The target is adenylate cyclase from Hyphomicrobiales, possibly a single domain of it.

Target sequence: MPFEIERKFLVAGDGWRVDADSGSIIRQAYLANTGKMSLRIRTRDSRATLTMKSAGMGISRLEFEYDIPLDHATALMELREGSIIEKRRHLLPWYGLTWEIDVFQGENDGLVVAEIELPHEDHGFPLPSWIGAEISGDPRYSNASLCKRPFSRWGEAPAGERVADPEM

Starting nanobody, numbered sequentially along the chain: QVQLVESGGGLVQAGGSLRLSCAASGSTFSRYDFGWYRQAPGKERELVAAIDTGGSPDYYADSVKGRFTISRDNAKNTVYLQMNSLKPEDTAVYYCAAFPRLSTPTYWGQGTQVTVSS

This is the structural model for those sequences.
């Protein structure tokens, strides 16, 4: 398997909507996310998958992905740890590449992220006017992290502590 | 659907100039973004310059900034690449590509050889 190379950005405008598709609904959650492995449930439209990945750092990871019945996925979602990621993913063709633009909903409402997969690290492409800050290296935006600390909670203190309001 | 024909390639001495043309036919030219790509032997095809439907250049590779200029003429259904201050490393087959905004197919020309002699 080749490396998956992607860059990830915040979205700073809505100009992408003119040419993007209508999108598909993704719901996903983690049943387990330990120091050894993660176990993820995802539904997308009428399809559901169960994914197991080895934990770790480095180039290769064990990954097993299985189609499961949609009603099984719905039931398993109730056994989740953390929150459900809800988002609509739109696809936008772009100079022979494809933007994946995720409009988050629910506990991550207000978050819009664009990802683009590249054939190699040095592949050049135009940046659209609606692209904001690059977040490729910010782990807070990963699905696993958002399940633990949703975007709606980023303005709050860690558990057991209240953030003082800076006004006044 | 669009057909693309490149022209203007050839042999040129280092420091010289060439102007590549990409004539488009068979479709609505004004609705495509365009790019010029190049591929040297043993190398991956790389995007050199790109221009949007409004005629604004929106990409130049670092290796060609300040030397190459992409433009388009909607009345002539033609995209151009003006290449100045050519270097031997610019030697490659140059391809014109058309990108529809609402679909995935990329349309490619057959390519034109540019050779820069030292």
């Amino acid at each position: 398997m080749p490396f998956e190379i992607e860059r990830k950005f915040l979205v700073a405008g809505d100009g992408w909507r003119v040419d993007a598709d209508s999108g598909s609904i993704i719901r996903q959650a983690y049943l387990a996310n330990t120091g050894k492995m993660s176990l993820r449930i995802r539904t997308r439209d009428s399809r559901a998958t169960l994914t197991m990945k080895s934990a770790g750092m480095g180039i290769s990871r064990l990954e097993f992905e299985y189609d499961i019945p949609l009603d099984h996925a719905t039931a398993l979602m109730e056994l989740r740890e953390g929150s459900i990621i809800e988002k609509r993913r739109h696809l936008l063709p772009w100079y022979g590449l494809t933007w994946e633009i995720d409009v988050f909903q629910g506990e991550n409402d207000g978050l819009v992220v664009a990802e683009i997969e590249l054939p190699h690290e040095d592949h050049g492409f135009p940046l659209p006017s609606w692209i904001g800050a690059e977040i490729s290296g910010d782990p807070r935006y990963s699905n696993a992290s958002l399940c633990k600390r949703p975007f709606s909670r980023w303005g709050e203190a860690p558990a057991g502590e209240r953030v003082a309001d800076p006004e006044m | 659907q669009v057909q693309l024909v490149e022209s203007g390639g050839g042999l040129v001495q280092a420091g010289g100039s060439l102007r590549l043309s990409c004539a488009a036919s068979g479709s609505t030219f004004s609705r495509y973004d365009f790019g010029w790509y190049r591929q040297a032997p043993g190398k991956e095809r790389e995007l050199v310059a790109a221009i949007d439907t409004g005629g604004s250049p929106d990409y130049y590779a670092d290796s060609v900034k300040g030397r190459f200029t992409i433009s388009r003429d909607n009345a002539k259904n033609t995209v151009y690449l003006q290449m100045n201050s050519l270097k031997p490393e610019d030697t490659a087959v140059y391809y014109c590509a058309a990108f529809p905004r609402l679909s995935t197919p990329t349309y490619w020309g057959q390519g034109t050889q540019v050779t820069v002699s030292s």

All structures and effects on binding are computed estimates, and none has been tested experimentally.

With R101T installed, the binder is predicted to be about equivalent to the starting design. In CDR3, R101 lies against target D19 and forms a salt bridge with it, whereas threonine only grazes target D19 and P93. The bridge appears dispensable in this setting. The starting design remains the reference, the best design so far, on which each mutant is built.

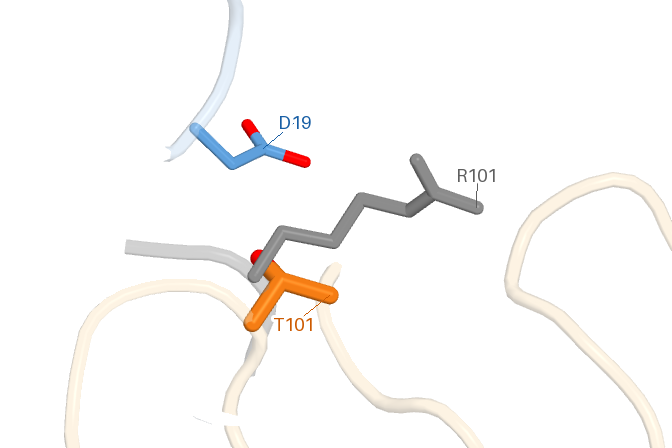
R101T beside target D19, with the old side chain in gray, the new one in orange and target residues in blue. Dashes in these pictures mark polar contacts in a single prediction; the text follows the consensus of the predictions, so the two can differ.

Given Y59Q, the model expects greatly diminished binding. The CDR2 tyrosine rests against target G124, F125 and P126, and with glutamine the binder cannot be placed reliably. A flexible polar side chain is probably a poor replacement for a broad ring on this loop.

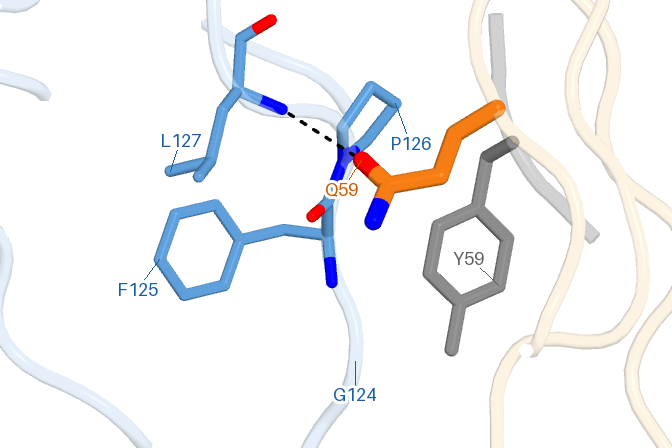
Y59Q with target G124, F125, P126 and L127.

Introducing L102R increases predicted affinity. The CDR3 leucine offers only nonpolar contact to target D19. Arginine keeps that contact and adds a salt bridge to D19 and a hydrogen bond to the backbone of target V18, likely a better match for an acidic site. This mutant becomes the reference.

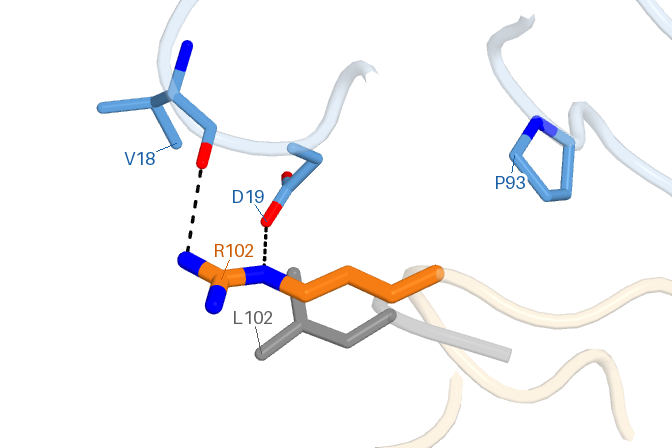
L102R with target V18, D19 and P93.

With Y59T+F99W installed, the binder is predicted to be far inferior. In the reference, Y59 covers target F125 and P126, while F99 in CDR3 meets target Y95 and G96. The mutant has no dependable pose. Both aromatic contacts change at once, so this result cannot divide the blame.

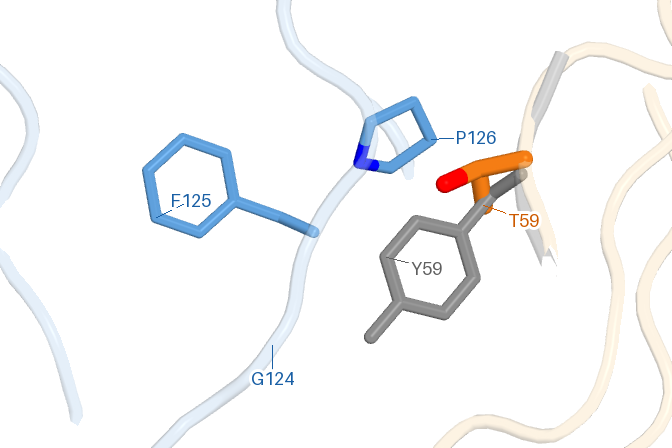
Y59T, laid onto the earlier design's pose, with target G124, F125 and P126.

Given T104P, expected binding is essentially unaltered. The CDR3 threonine sits against target P93, and proline makes no consistent contact, suggesting that this contact contributes little. The substitution is not kept.

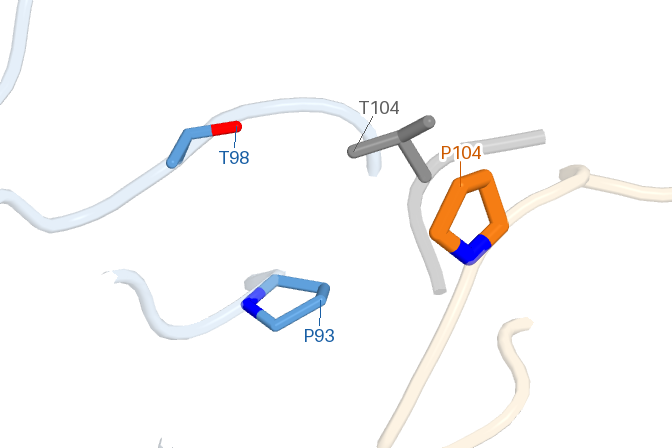
T104P with target P93 and T98.

Introducing T53R leaves predicted affinity about unchanged. The CDR2 threonine has no regular partner, while arginine reaches target D19 and forms a salt bridge. Binder R101 and R102 already pair with that carboxylate, so another positive charge may add little. The reference stands.

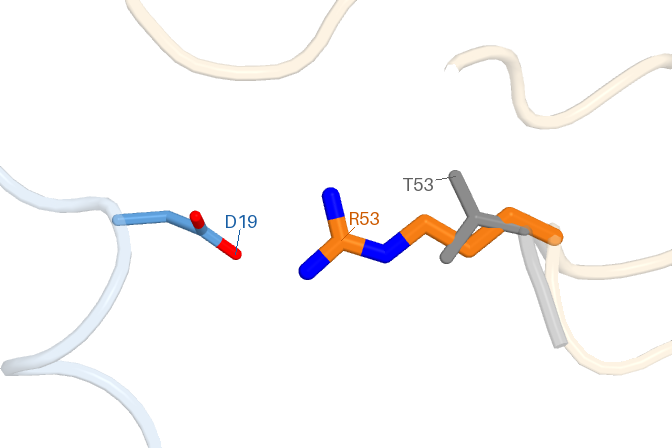
T53R with target D19.

With R102K installed, the modeled binder is inferior. Lysine retains arginine's hydrogen bond to the target V18 backbone, along with the packing and salt bridge at D19. The contacts do not explain the decline, and arginine stays.

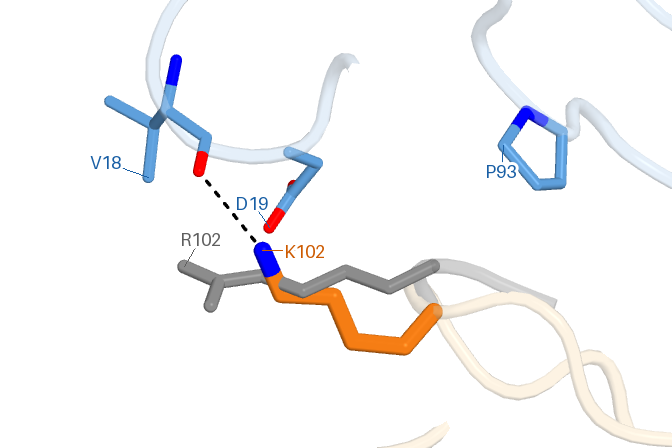
R102K with target V18, D19 and P93.

Given D52L+T106Q, the model expects much weaker binding. Position 52 in CDR2 skims target Y95 before and after, while position 106 in CDR3 loses its faint contact with target G96. The pose shifts, separating binder D33 from target Y95, D58 from P126 and F99 from G96. Binder L47 now meets Y95, and R102 gains contact with target W94 and a backbone-to-backbone hydrogen bond with Y95. These gains apparently fail to compensate, and either substitution could be responsible.

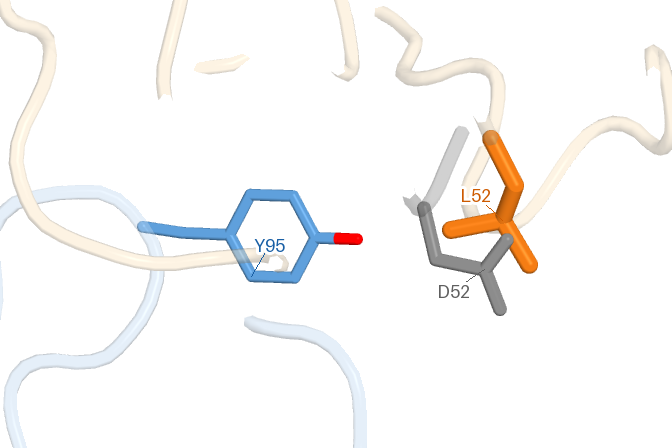
D52L with target Y95.

Introducing F99L decreases predicted affinity. Phenylalanine spans target Y95 and G96, but leucine reaches only Y95. The binder shifts much as in the previous mutant, with the same new contacts from L47 and R102. Meanwhile, binder D33 leaves target Y95, D58 leaves P126 and R102 stops packing against D19. The phenyl ring's shape may help set the binder's orientation.

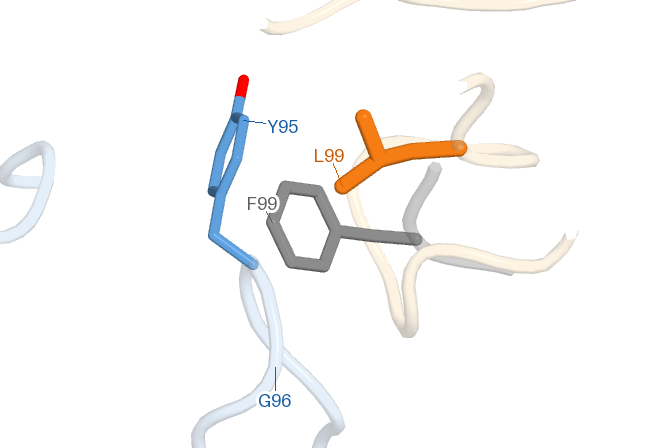
F99L with target Y95 and G96.

With F99W installed alone, the binder is predicted to be far inferior. Tryptophan lies against target Y95 and hydrogen bonds to its backbone, but contact with G96 disappears, as does the packing of binder R101 against target D19. Both a smaller and a larger side chain lose G96, which suggests a site fitted closely to phenylalanine.

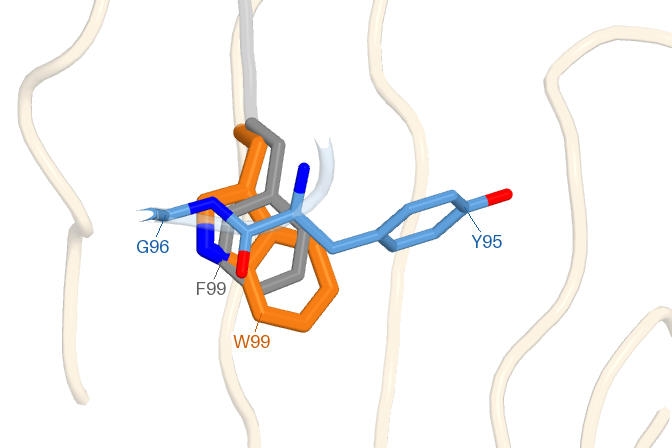
F99W with target Y95 and G96.

Given T106L, expected binding is sharply diminished. Threonine only brushes target G96, yet leucine leaves the binder without a reliable pose. So slight a contact does not explain the loss. Since the T106Q-containing mutant also fares badly, longer side chains here may disturb CDR3.

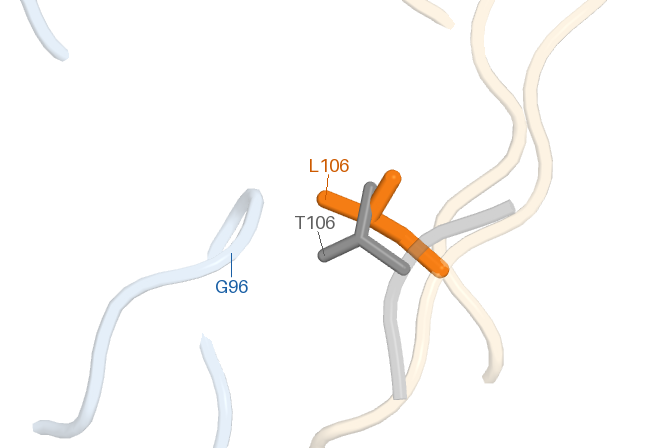
T106L with target G96.

Introducing S103M greatly decreases predicted affinity. This CDR3 serine makes only marginal contact with target P93, and the methionine mutant cannot be positioned with confidence. There may be too little room for the longer side chain, though the contacts do not establish this.

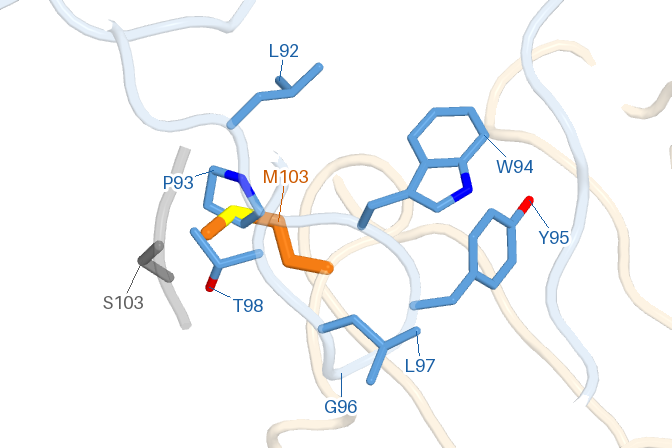
S103M, laid onto the earlier design's pose, with target residues L92 through T98.

With T53R+T104P+P105K installed, the binder is predicted to be superior. Positions 53 and 105 have no consistent target contact before or after, and contact between position 104 and target P93 becomes fainter, so the interface offers no clear explanation. T53R and T104P are each neutral alone, but P105K is not tried separately, and the gain may depend on the combination. All three enter the reference.

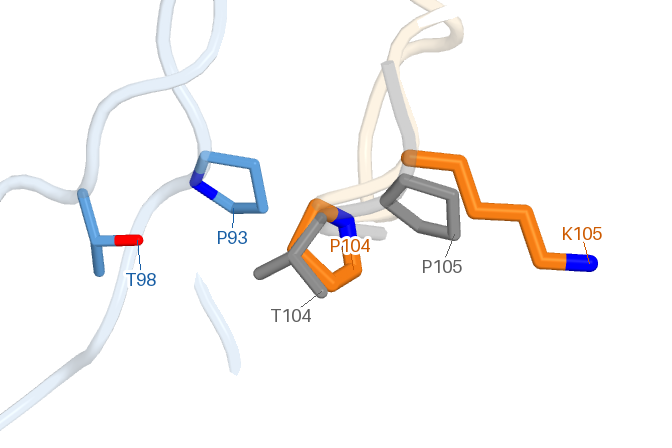
T104P and P105K with target P93 and T98.

Given D58E+P100D, the model expects improved binding. In CDR2, glutamate preserves aspartate's hydrogen bond to target Y95 and its contact with P126. In CDR3, D100 comes just within reach of target P93, where proline had no regular contact, and neighboring R101 newly rests against target W94. A subtle loop adjustment may help, but neither substitution can be credited alone. Both are carried forward.

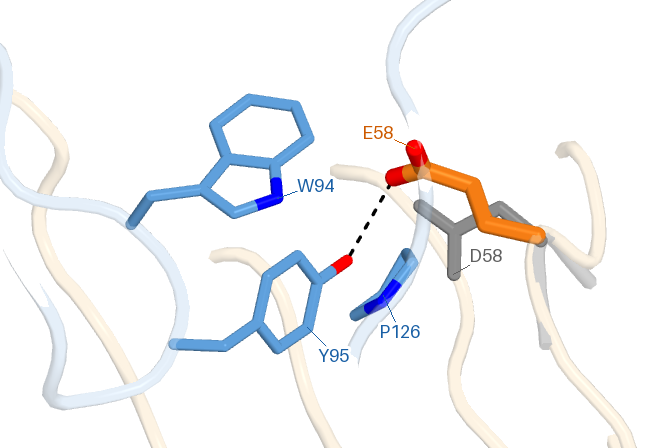
D58E with target W94, Y95 and P126.

Introducing R101M decreases predicted affinity. Arginine now touches target W94 as well as bridging to D19, whereas methionine only grazes target D19 and P93. Binder R102 also loses its salt bridge to D19 and its hydrogen bond to the V18 backbone. Given the earlier tolerance of R101T, the cost may reflect the remodeled loop or methionine itself, rather than loss of charge alone.

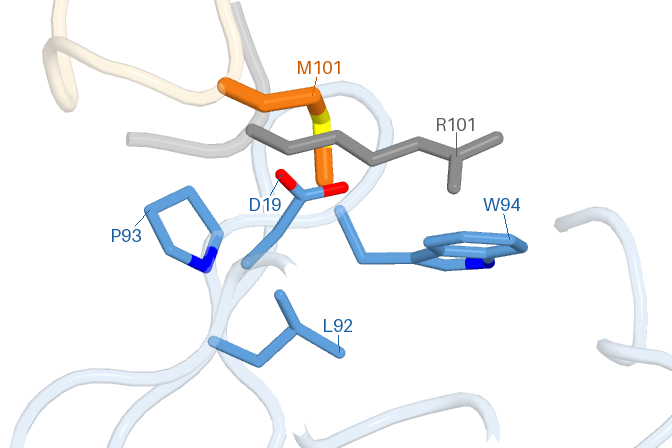
R101M with target D19, L92, P93 and W94.

With F34L installed, the modeled binder is about equivalent. Either side chain at this CDR1 position makes only glancing contact with target Y95, consistent with a minor role in recognition. F34 stays.

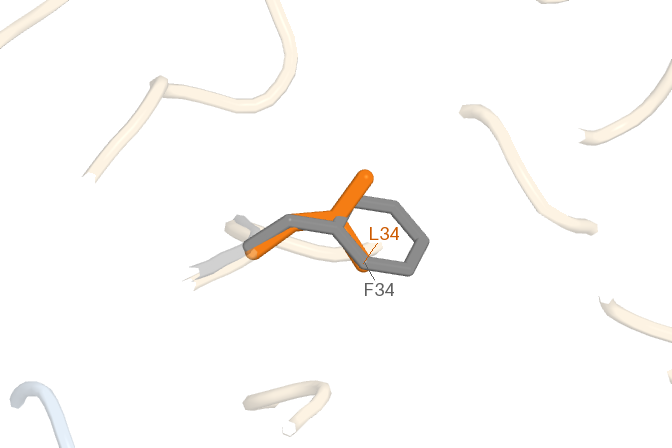
F34L, with no target residue close enough to be drawn.

Given R102K in the current reference, expected binding is about unaltered. Lysine keeps the hydrogen bond to the target V18 backbone and lies against D19, but lacks arginine's salt bridge. The same substitution was unfavorable earlier, so its effect seems to depend on the surrounding sequence, in a way the contacts do not explain. R102 is retained.

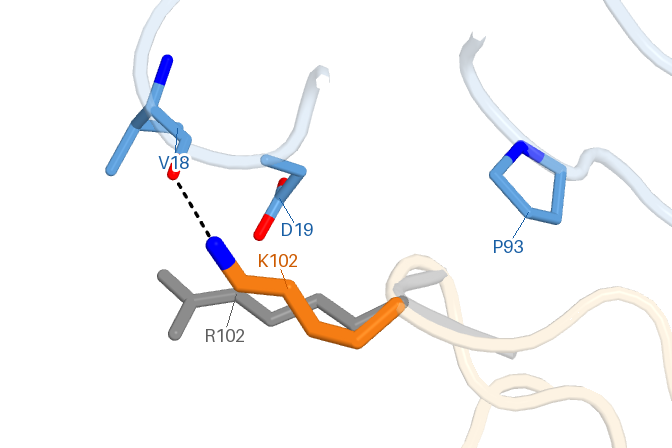
R102K in the later reference, with target V18, D19 and P93.

Introducing I51L leaves predicted affinity about unchanged. At this CDR2 position, isoleucine and leucine both only skim target Y95, so exchanging the isomers probably alters little at the interface. The reference is kept.

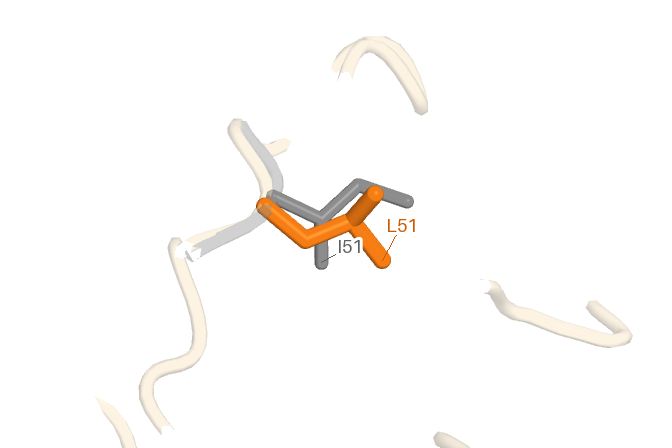
I51L, with no target residue near enough to be drawn.

The best design overall carries T53R+D58E+P100D+L102R+T104P+P105K. It is predicted to bind far better than the starting nanobody, and its interface is modeled with confidence.

Final sequence: QVQLVESGGGLVQAGGSLRLSCAASGSTFSRYDFGWYRQAPGKERELVAAIDRGGSPEYYADSVKGRFTISRDNAKNTVYLQMNSLKPEDTAVYYCAAFDRRSPKTYWGQGTQVTVSS

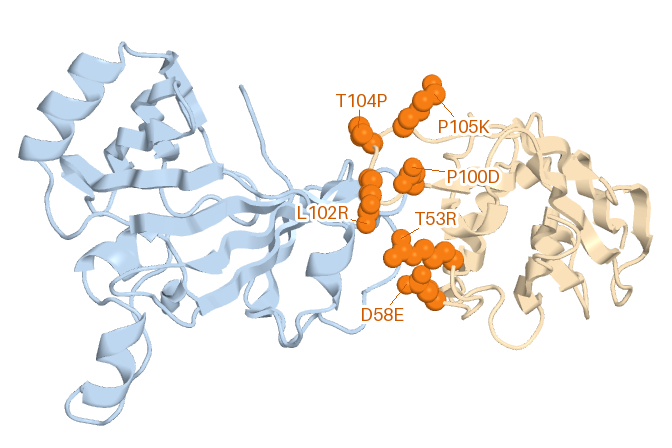
The final complex, with the target in pale blue, the binder in pale orange and side chains that differ from the start as orange spheres.

The predictions favor a binder that covers two target loops with aromatic rings. At target Y95 and G96, they prefer phenylalanine at binder position 99, with D33 and A50 also against Y95 and E58 hydrogen bonded to it. At target G124, F125 and P126, they prefer tyrosine at position 59, with E58 and framework L47 alongside P126.

At target D19, the predictions favor positive charge. Arginine at binder position 102 is the clearest single gain, pairing with D19 and hydrogen bonding to the V18 backbone, while lysine at best matches it. R101 bridges to D19 and contacts target W94. R53 also bridges to D19 in the final model, although that interaction is not seen consistently and brings no gain alone.

The models argue against replacing the ring at binder position 59 with a polar side chain, making F99 smaller or larger, putting methionine at 101, or enlarging S103 or T106, even though those two hardly touch the target. Conservative changes at 34 and 51 are predicted to be tolerated without benefit.